# Fitting a minibinder to a UPF0033 domain

A protein surface that mixes nonpolar side chains with charged ones poses a double problem. A binder has to shield the nonpolar groups from water without burying the neighboring charges unpartnered. Here the surface was a mostly helical face of a bacterial UPF0033 domain-containing protein, and the binder was a 94-residue miniprotein. All structures and binding effects below are computed predictions, with no measurements behind them.

Target sequence: MKINIVVDARGFFCPIPVIKTAEAIKNLDSGGIVEVISDDPAIEHDMPAWCKSKGHEIKSMTKEGKVYRYFVQKK

Starting binder: SLLEEYDFAIEVAKILRVILEALEDGYLDDDGGGSYKDYAKYFAEFIKKQFKFLDSDAIDEFERDASKGSIDELFDLIDEFIEYLKEQKELAEQ

In silico complex, binder last:
């Protein structure tokens, strides 16, 4: 999977990780992929909700310990 | 540009609304009352820091009102804040 940009949002609380993702993705070409890193468990709810609203696709998600990694493809 | 900054500020407010709508629909079970106020608090802090051209008194008023109200009142407050931003953008276009 080719990653176009990494958003490291560890240490931020909801809704900030999603806001930072939106900031990164707004100038990305359609089909571009953002890796989003968070340690706030609220991202399990927040990221799917936002992606559904925008039509972005969550290609995959992993959790290692307390760290979440979302791979989001811009519609 | 200033108009692009307004557009992003409006988008940020809409992100807050979308997340809270989803929380109300599925994740505000029994004790969601405190957590949605944290969403509003962190949103207000971000908006003030990221968009320094905005009137900080308007943002502070939003945060104070959000801290006192219910989730339904918060939706109304977010909608009012979005309309405020749109009005400010229209003024900036003129």

In the starting model, two binder helices covered the target's F13, P15, I16, V18, I19 and W50, and reached its charged E23, K26, D46 and K54. Each mutant was compared with the parent sequence, meaning the best design up to that point.

## I15G, A22R and Y39L

Relative to the parent sequence, I15G, A22R and Y39L made the predicted interaction far weaker. No reliable complex emerged, so only the old contacts offered clues. Binder I15 had covered target V18, I19 and W50, binder A22 had formed a backbone hydrogen bond with target H45, and binder Y39 had hydrogen-bonded to target D46. Glycine removes a side chain and destabilizes helices, arginine adds bulk, and leucine lacks tyrosine's hydroxyl. Any of these could have contributed.

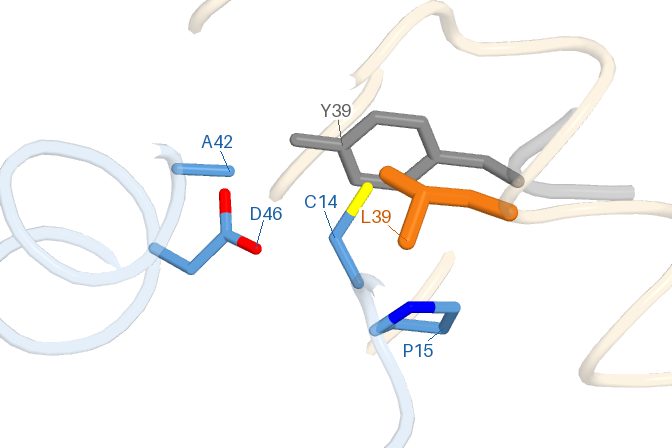
Y39L overlaid on the parent's pose near target C14, P15 and D46, with the old side chain gray, the new one orange and target residues blue. In every panel, a dashed line is a polar contact in that particular model; the text follows the consensus of the predictions, so the two can differ.

## V18A and A22L

With V18A and A22L, the binder's engagement was expected to be severely impaired. Again the model gave no trustworthy placement. Binder V18 had rested against target S53, and binder A22 had sat close to target H45. Shrinking one may have left a gap, while enlarging the other may have crowded the target helix.

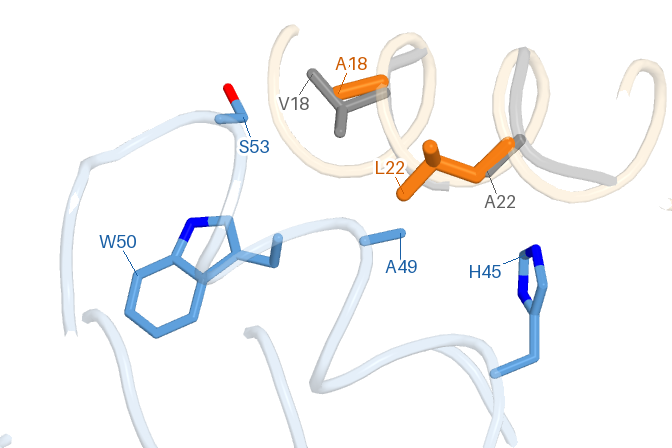
V18A and A22L overlaid on the parent's pose near target H45, A49, W50 and S53.

## F8L and I15T

The predicted affinity of the F8L, I15T mutant was about that of the parent sequence. Binder L8 only grazed target E23 and K26, which the phenylalanine had lain against. Binder T15 kept target I19 and exchanged target V18 and W50 for A22. New contacts elsewhere, including binder V12 with target E23, may have offset the losses.

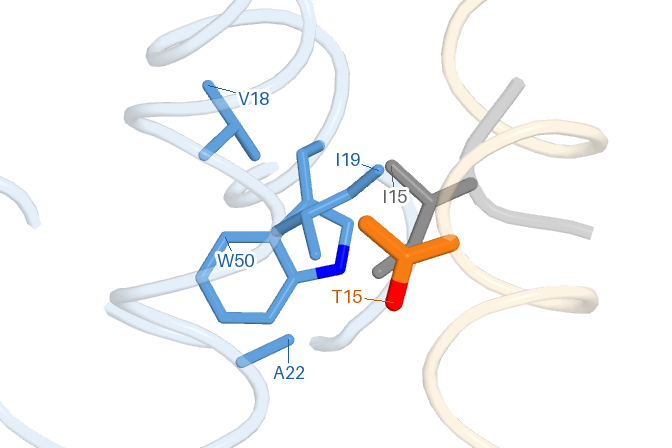
I15T beside target V18, I19, A22 and W50.

## F8L and F46Y

With F8L and F46Y, the modelled association deteriorated. Binder Y46 retained the phenylalanine's contacts with target I16 and I19 and added a hydrogen bond to target E23. Binder L8 lost E23 and only brushed target K26. The lost ring was a plausible cost, although the preceding mutant had tolerated the same replacement.

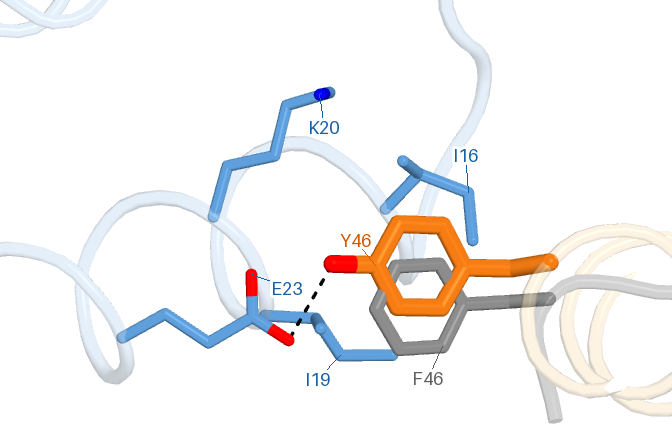
F46Y beside target I16, I19, K20 and E23.

## I15V, I19R and Y39L

Together, I15V, I19R and Y39L left the computed interaction much weaker than the parent's. No dependable binding geometry was found. Binder I19 had nestled against target P15, V18 and D46. Arginine might pair with that aspartate, but it would also bring charge into nonpolar surroundings. Meanwhile, valine shortened binder position 15, and leucine again removed the Y39 hydroxyl.

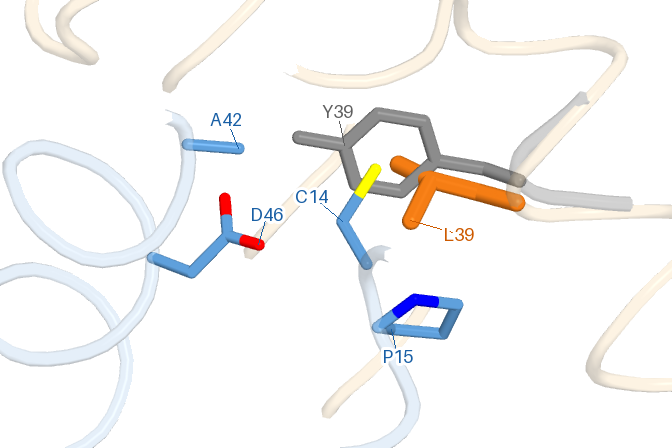
Y39L overlaid on the parent's pose near target C14, P15, A42 and D46.

## F8K and D38M

When the binder took on F8K and D38M, its predicted engagement was greatly impaired. Binder K8 lost target E23 and made only glancing contact with target K26, a residue of like charge. Binder M38 skimmed target C14, as the aspartate had. The visible change was thus at position 8, where a flexible cation probably substituted poorly for a broad ring.

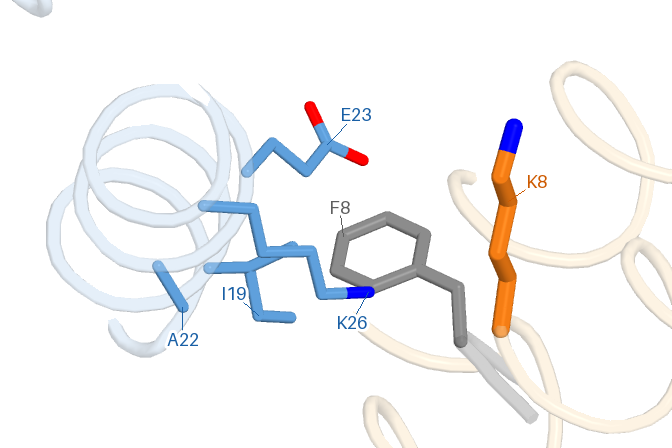
F8K beside target A22, E23 and K26.

## E11M, I19V and Y39R

For the E11M, I19V, Y39R mutant, computed affinity was essentially unchanged. Binder M11 gave up a salt bridge with target K54 and met target A22 instead. The shorter binder V19 kept target D46 but lost P15 and V18. Binder R39 lost target C14, stayed against P15 and turned the hydrogen bond with D46 into a salt bridge, which may have compensated.

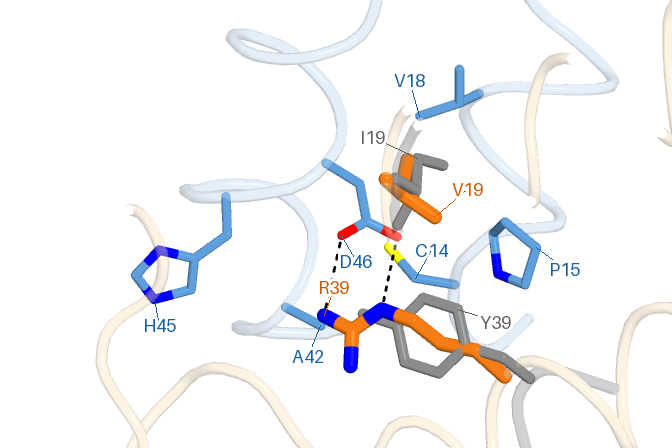
Y39R and I19V beside target P15, V18 and D46.

## F8L, Y42W and Q50M

The association seemed to deteriorate sharply in the model with F8L, Y42W and Q50M. Binder W42 moved from target F13 and I16 to C14 and P15, which binder Y39 no longer reached, suggesting that the larger ring displaced its neighbor. Binder M50 traded a hydrogen bond with target E23 for nonpolar contact with target I19, and binder L8 lost target K26. Binder E11 also came near the like-charged target E23.

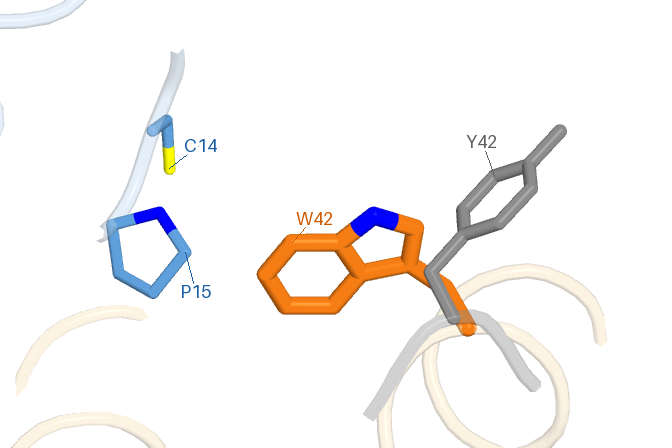
Y42W beside target C14 and P15, with the old binder overlaid on the new pose.

## F8L, A22L and L23G

Compared with the parent sequence, F8L, A22L and L23G gave a far weaker predicted interaction. Binder A22 and L23 had both formed backbone hydrogen bonds with target H45. Now L22 leaned on target A49, and G23 made no lasting contact. Binder L8 kept target K26 but lost E23. Losing the hold on H45, with a glycine loosening the helix, probably added to the damage.

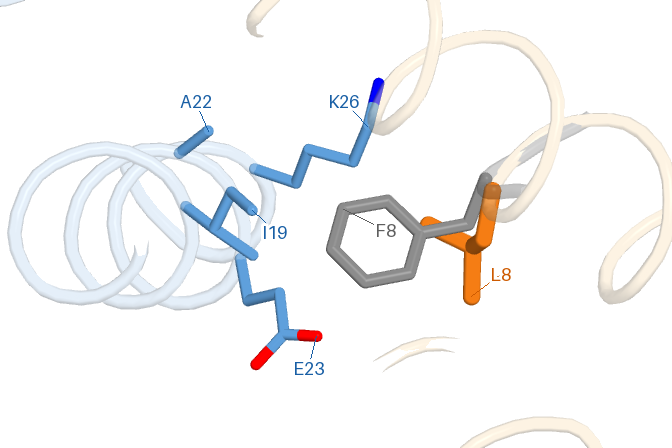
F8L beside target A22, E23 and K26.

## Y42H, F43L and F46L

Introducing Y42H, F43L and F46L was predicted to impair engagement severely. The binder could not be placed with confidence. Its Y42 and F46 had together covered target F13, I16 and I19, while its F43 lay just within reach of target P15. Reducing these rings at once probably stripped nonpolar surface from the second helix and may have disturbed the binder's own core.

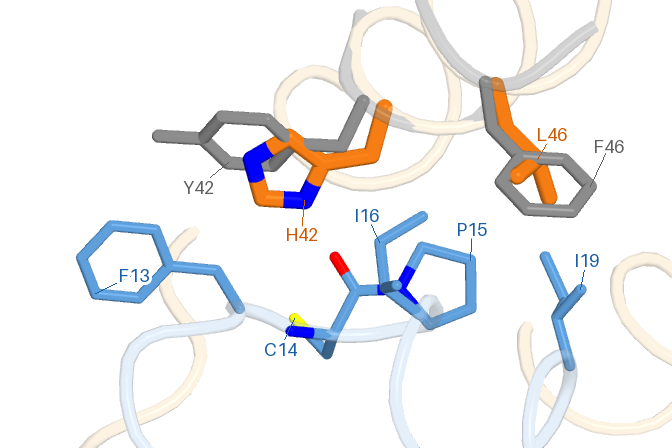
Y42H and F46L overlaid on the parent's pose near target F13, P15, I16 and I19.

## I19L and F46Y

The I19L, F46Y mutant had a higher predicted affinity than the parent sequence. Binder L19 still met target P15, V18 and D46, and binder Y46 still covered target I16 and I19, so the contacts did not explain the gain. Leucine branches farther from the backbone than isoleucine and favors helices more, which may have improved the fit. F46Y had earlier appeared in a poorer mutant, but neither replacement was tested alone. Both were carried forward into the new parent sequence.

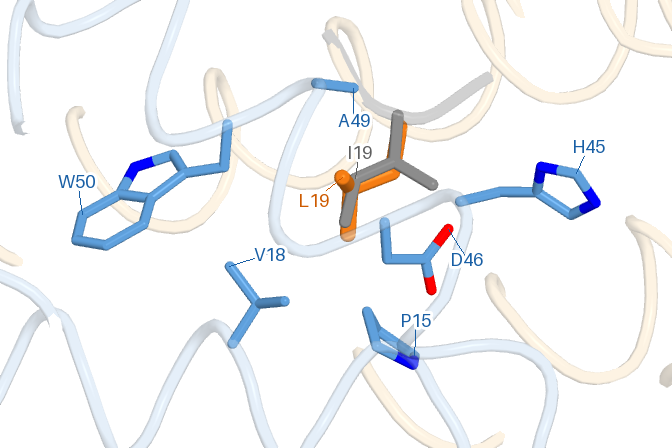
I19L beside target P15, V18, D46 and W50.

## F8Q and E45D

With F8Q and E45D, the predicted association worsened. In this parent, binder F8 lay across target A22, E23 and K26, whereas glutamine only grazed K26. Binder position 45 made no steady contact in either form. Binder Y46 gained a hydrogen bond to target E23, apparently too little to offset the missing ring or aspartate's lower helix propensity.

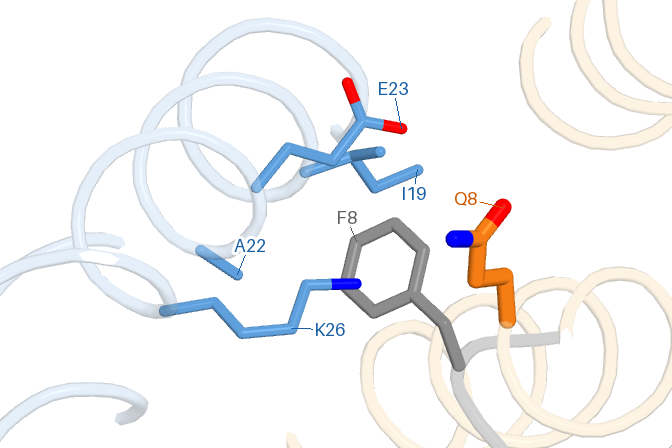
F8Q beside target A22, E23 and K26.

## A22E and L23W

A22E and L23W made the modelled interaction neither stronger nor weaker. In this parent, binder A22 only brushed target A49, and binder L23 had no persistent partner. Binder E22 reached target H45 and A49, with a backbone hydrogen bond to H45, while binder W23 hydrogen-bonded to target H45 and D46. Such exposed bonds compete with water, which may explain why they earned nothing. The mutant was not kept.

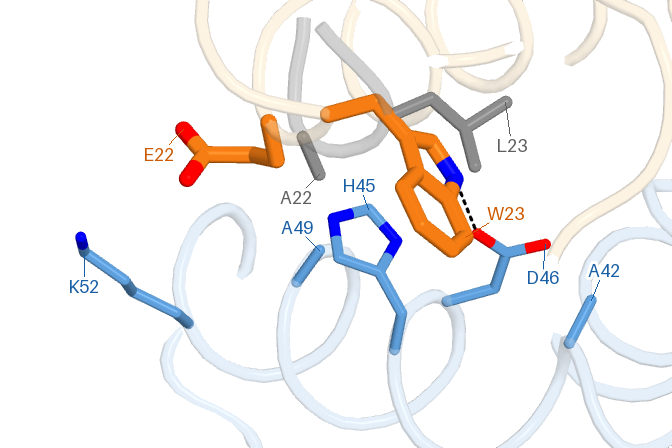
L23W and A22E beside target H45, D46 and A49.

## E4R, I15T and L23K

With E4R, I15T and L23K, engagement was expected to be preserved. Binder R4 found a new hydrogen bond to target N27, and binder K23 hovered at the edge of target H45 and D46. Binder T15 kept target I19 and exchanged W50 for V18 and A22, while binder V18 picked up target W50. Threonine again seemed tolerable, but the parent sequence stayed unchanged.

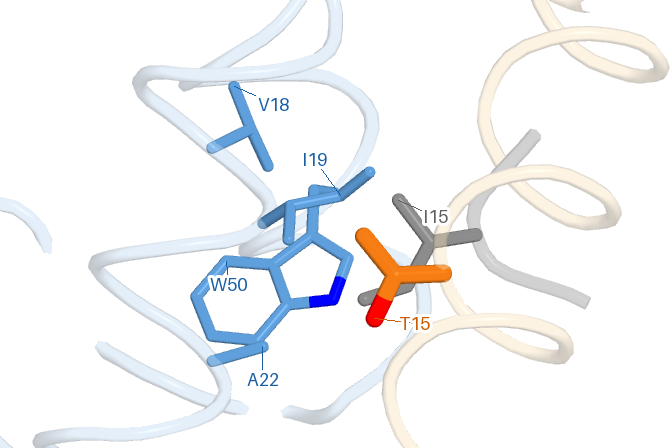
I15T beside target V18, I19, A22 and W50.

## I15T, V18I and F51Y

Computed affinity was higher for the I15T, V18I, F51Y mutant than for the parent sequence. Binder T15 added target V18 and A22 to I19 and W50. Binder I18 extended beyond target S53 to W50 and K54, its extra carbon plausibly filling space. In a binder loop, Y51 hydrogen-bonded to target E23, which phenylalanine could not do. Since I15T had appeared only in neutral mutants, its companions were the likelier contributors, though none was isolated. All three entered the parent sequence.

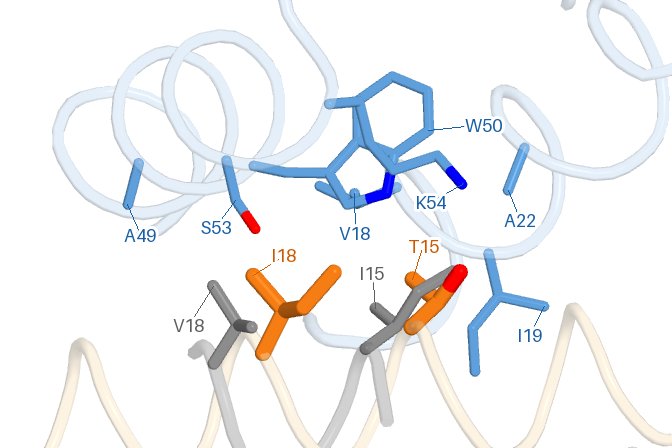
I15T and V18I beside target V18, I19, A22, W50, S53 and K54.

## I18V, L19F and Y27N

The predicted association deteriorated greatly with I18V, L19F and Y27N. Back at valine, binder position 18 only skimmed target W50, S53 and K54. Binder F19 kept the leucine's partners and added target W50, while binder position 27 stayed out of contact. Farther away, binder F8 lost target E23 and binder E11 lost target K26, suggesting that the bulkier ring may have shifted the helix.

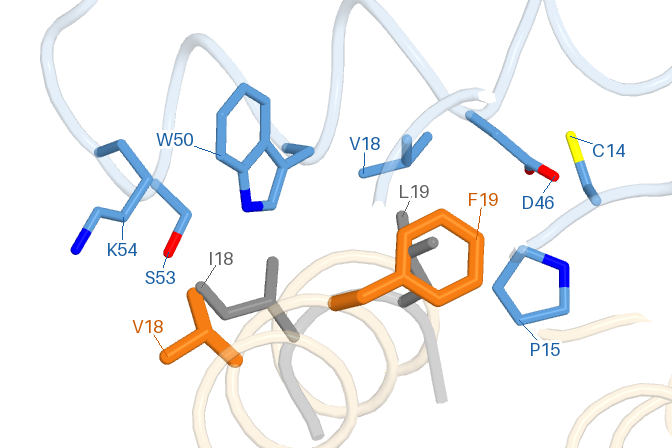
L19F and I18V beside target P15, V18, D46, W50, S53 and K54.

## E11S, L16F and Y39W

Against the parent sequence, E11S, L16F and Y39W weakened the predicted interaction. Binder S11 lost the salt bridge with target K54 and nearly all contact with target K26. Binder W39 still covered target C14 and P15 but lost the hydrogen bond to D46. Binder F16 settled more firmly against target P15, and binder L28 reached target H45 and D46, yet these gains apparently did not repay the polar losses.

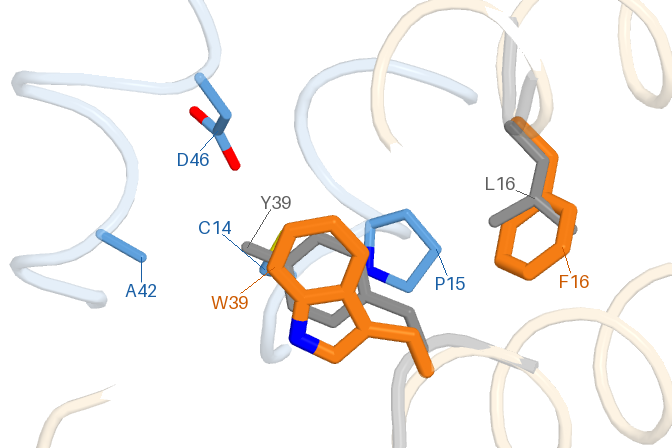
Y39W and L16F beside target C14, P15 and D46.

## E4R, V12A and D30E

When the binder carried E4R, V12A and D30E, its modelled engagement was maintained. Binder positions 4 and 30 had no stable partners before or after, so the earlier bond from R4 to target N27 did not recur. Binder A12 largely withdrew from target I19 and E23, perhaps offset by new contacts such as binder L16 with target P15. These replacements were not retained.

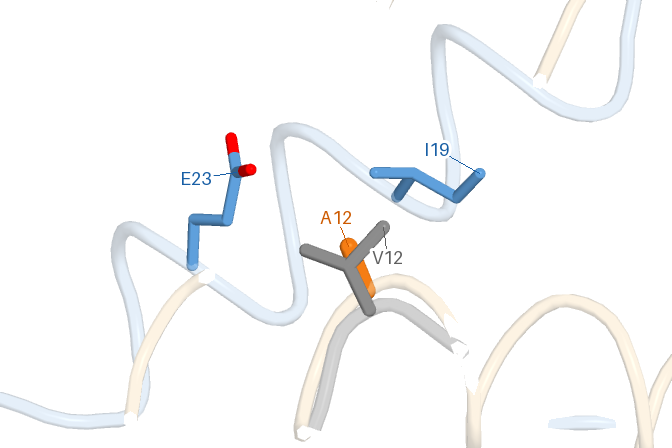
V12A beside target I19 and E23.

## E11Q and L19I

The E11Q, L19I mutant's predicted affinity was far lower than the parent's. Binder Q11 replaced the salt bridge to target K54 with hydrogen bonds to target K26 and the backbone of target A22. Binder I19 kept the leucine's partners, but binder I18 lost target K54 and binder Y42 lost target P15. Because an earlier neutral mutant had also lacked the salt bridge, the return to isoleucine was a reasonable, unproven suspect.

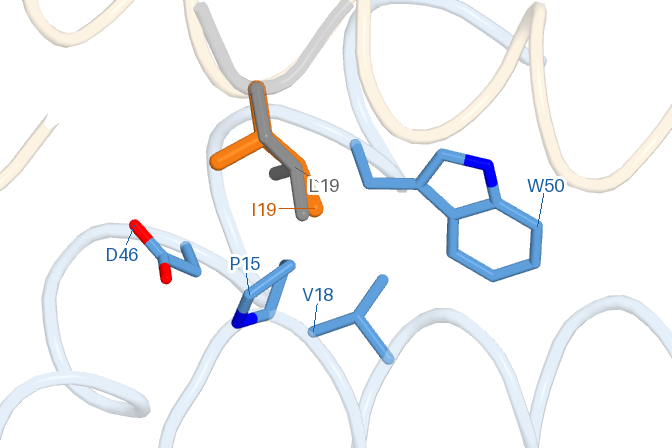
L19I beside target P15, V18, D46 and W50.

## What this target wants from a binder

The best design carried I15T, V18I, I19L, F46Y and F51Y. It was predicted to bind far better than the start, with a confidently modelled interface.

Final binder: SLLEEYDFAIEVAKTLRILLEALEDGYLDDDGGGSYKDYAKYFAEYIKKQYKFLDSDAIDEFERDASKGSIDELFDLIDEFIEYLKEQKELAEQ

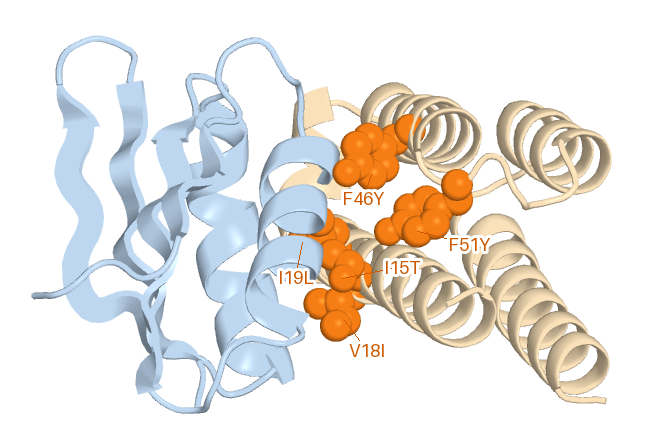
The final complex, with the target pale blue, the binder pale orange and side chains that differ from the start as orange spheres.

On the binder's first helix, the predictions favored medium-sized side chains in the middle: L19 against target P15, V18 and D46, and I18 against target W50, S53 and K54. Position 15, over target I19, accepted threonine or isoleucine. Toward the edge, they favored an aromatic F8 across target E23 and K26, and an acidic E11 near target K54.

On the second helix, they favored rings at binder positions 42 and 46 to cover target F13, P15, I16 and I19. Binder position 39 did best with a side chain that bonded to target D46, as tyrosine and arginine did. In the final model, binder Y46 and Y51 both offered hydroxyls to target E23.

The predictions disfavored mutants with glycine in the first helix, lysine or glutamine at binder position 8, arginine or phenylalanine at 19, leucine at 22, leucine or tryptophan at 39, and histidine or tryptophan at 42. Because replacements always came in groups, these preferences remain inferences. Overall, the predictions favored a close nonpolar fit with partners for the bordering charges, while extra peripheral hydrogen bonds brought no dependable gain.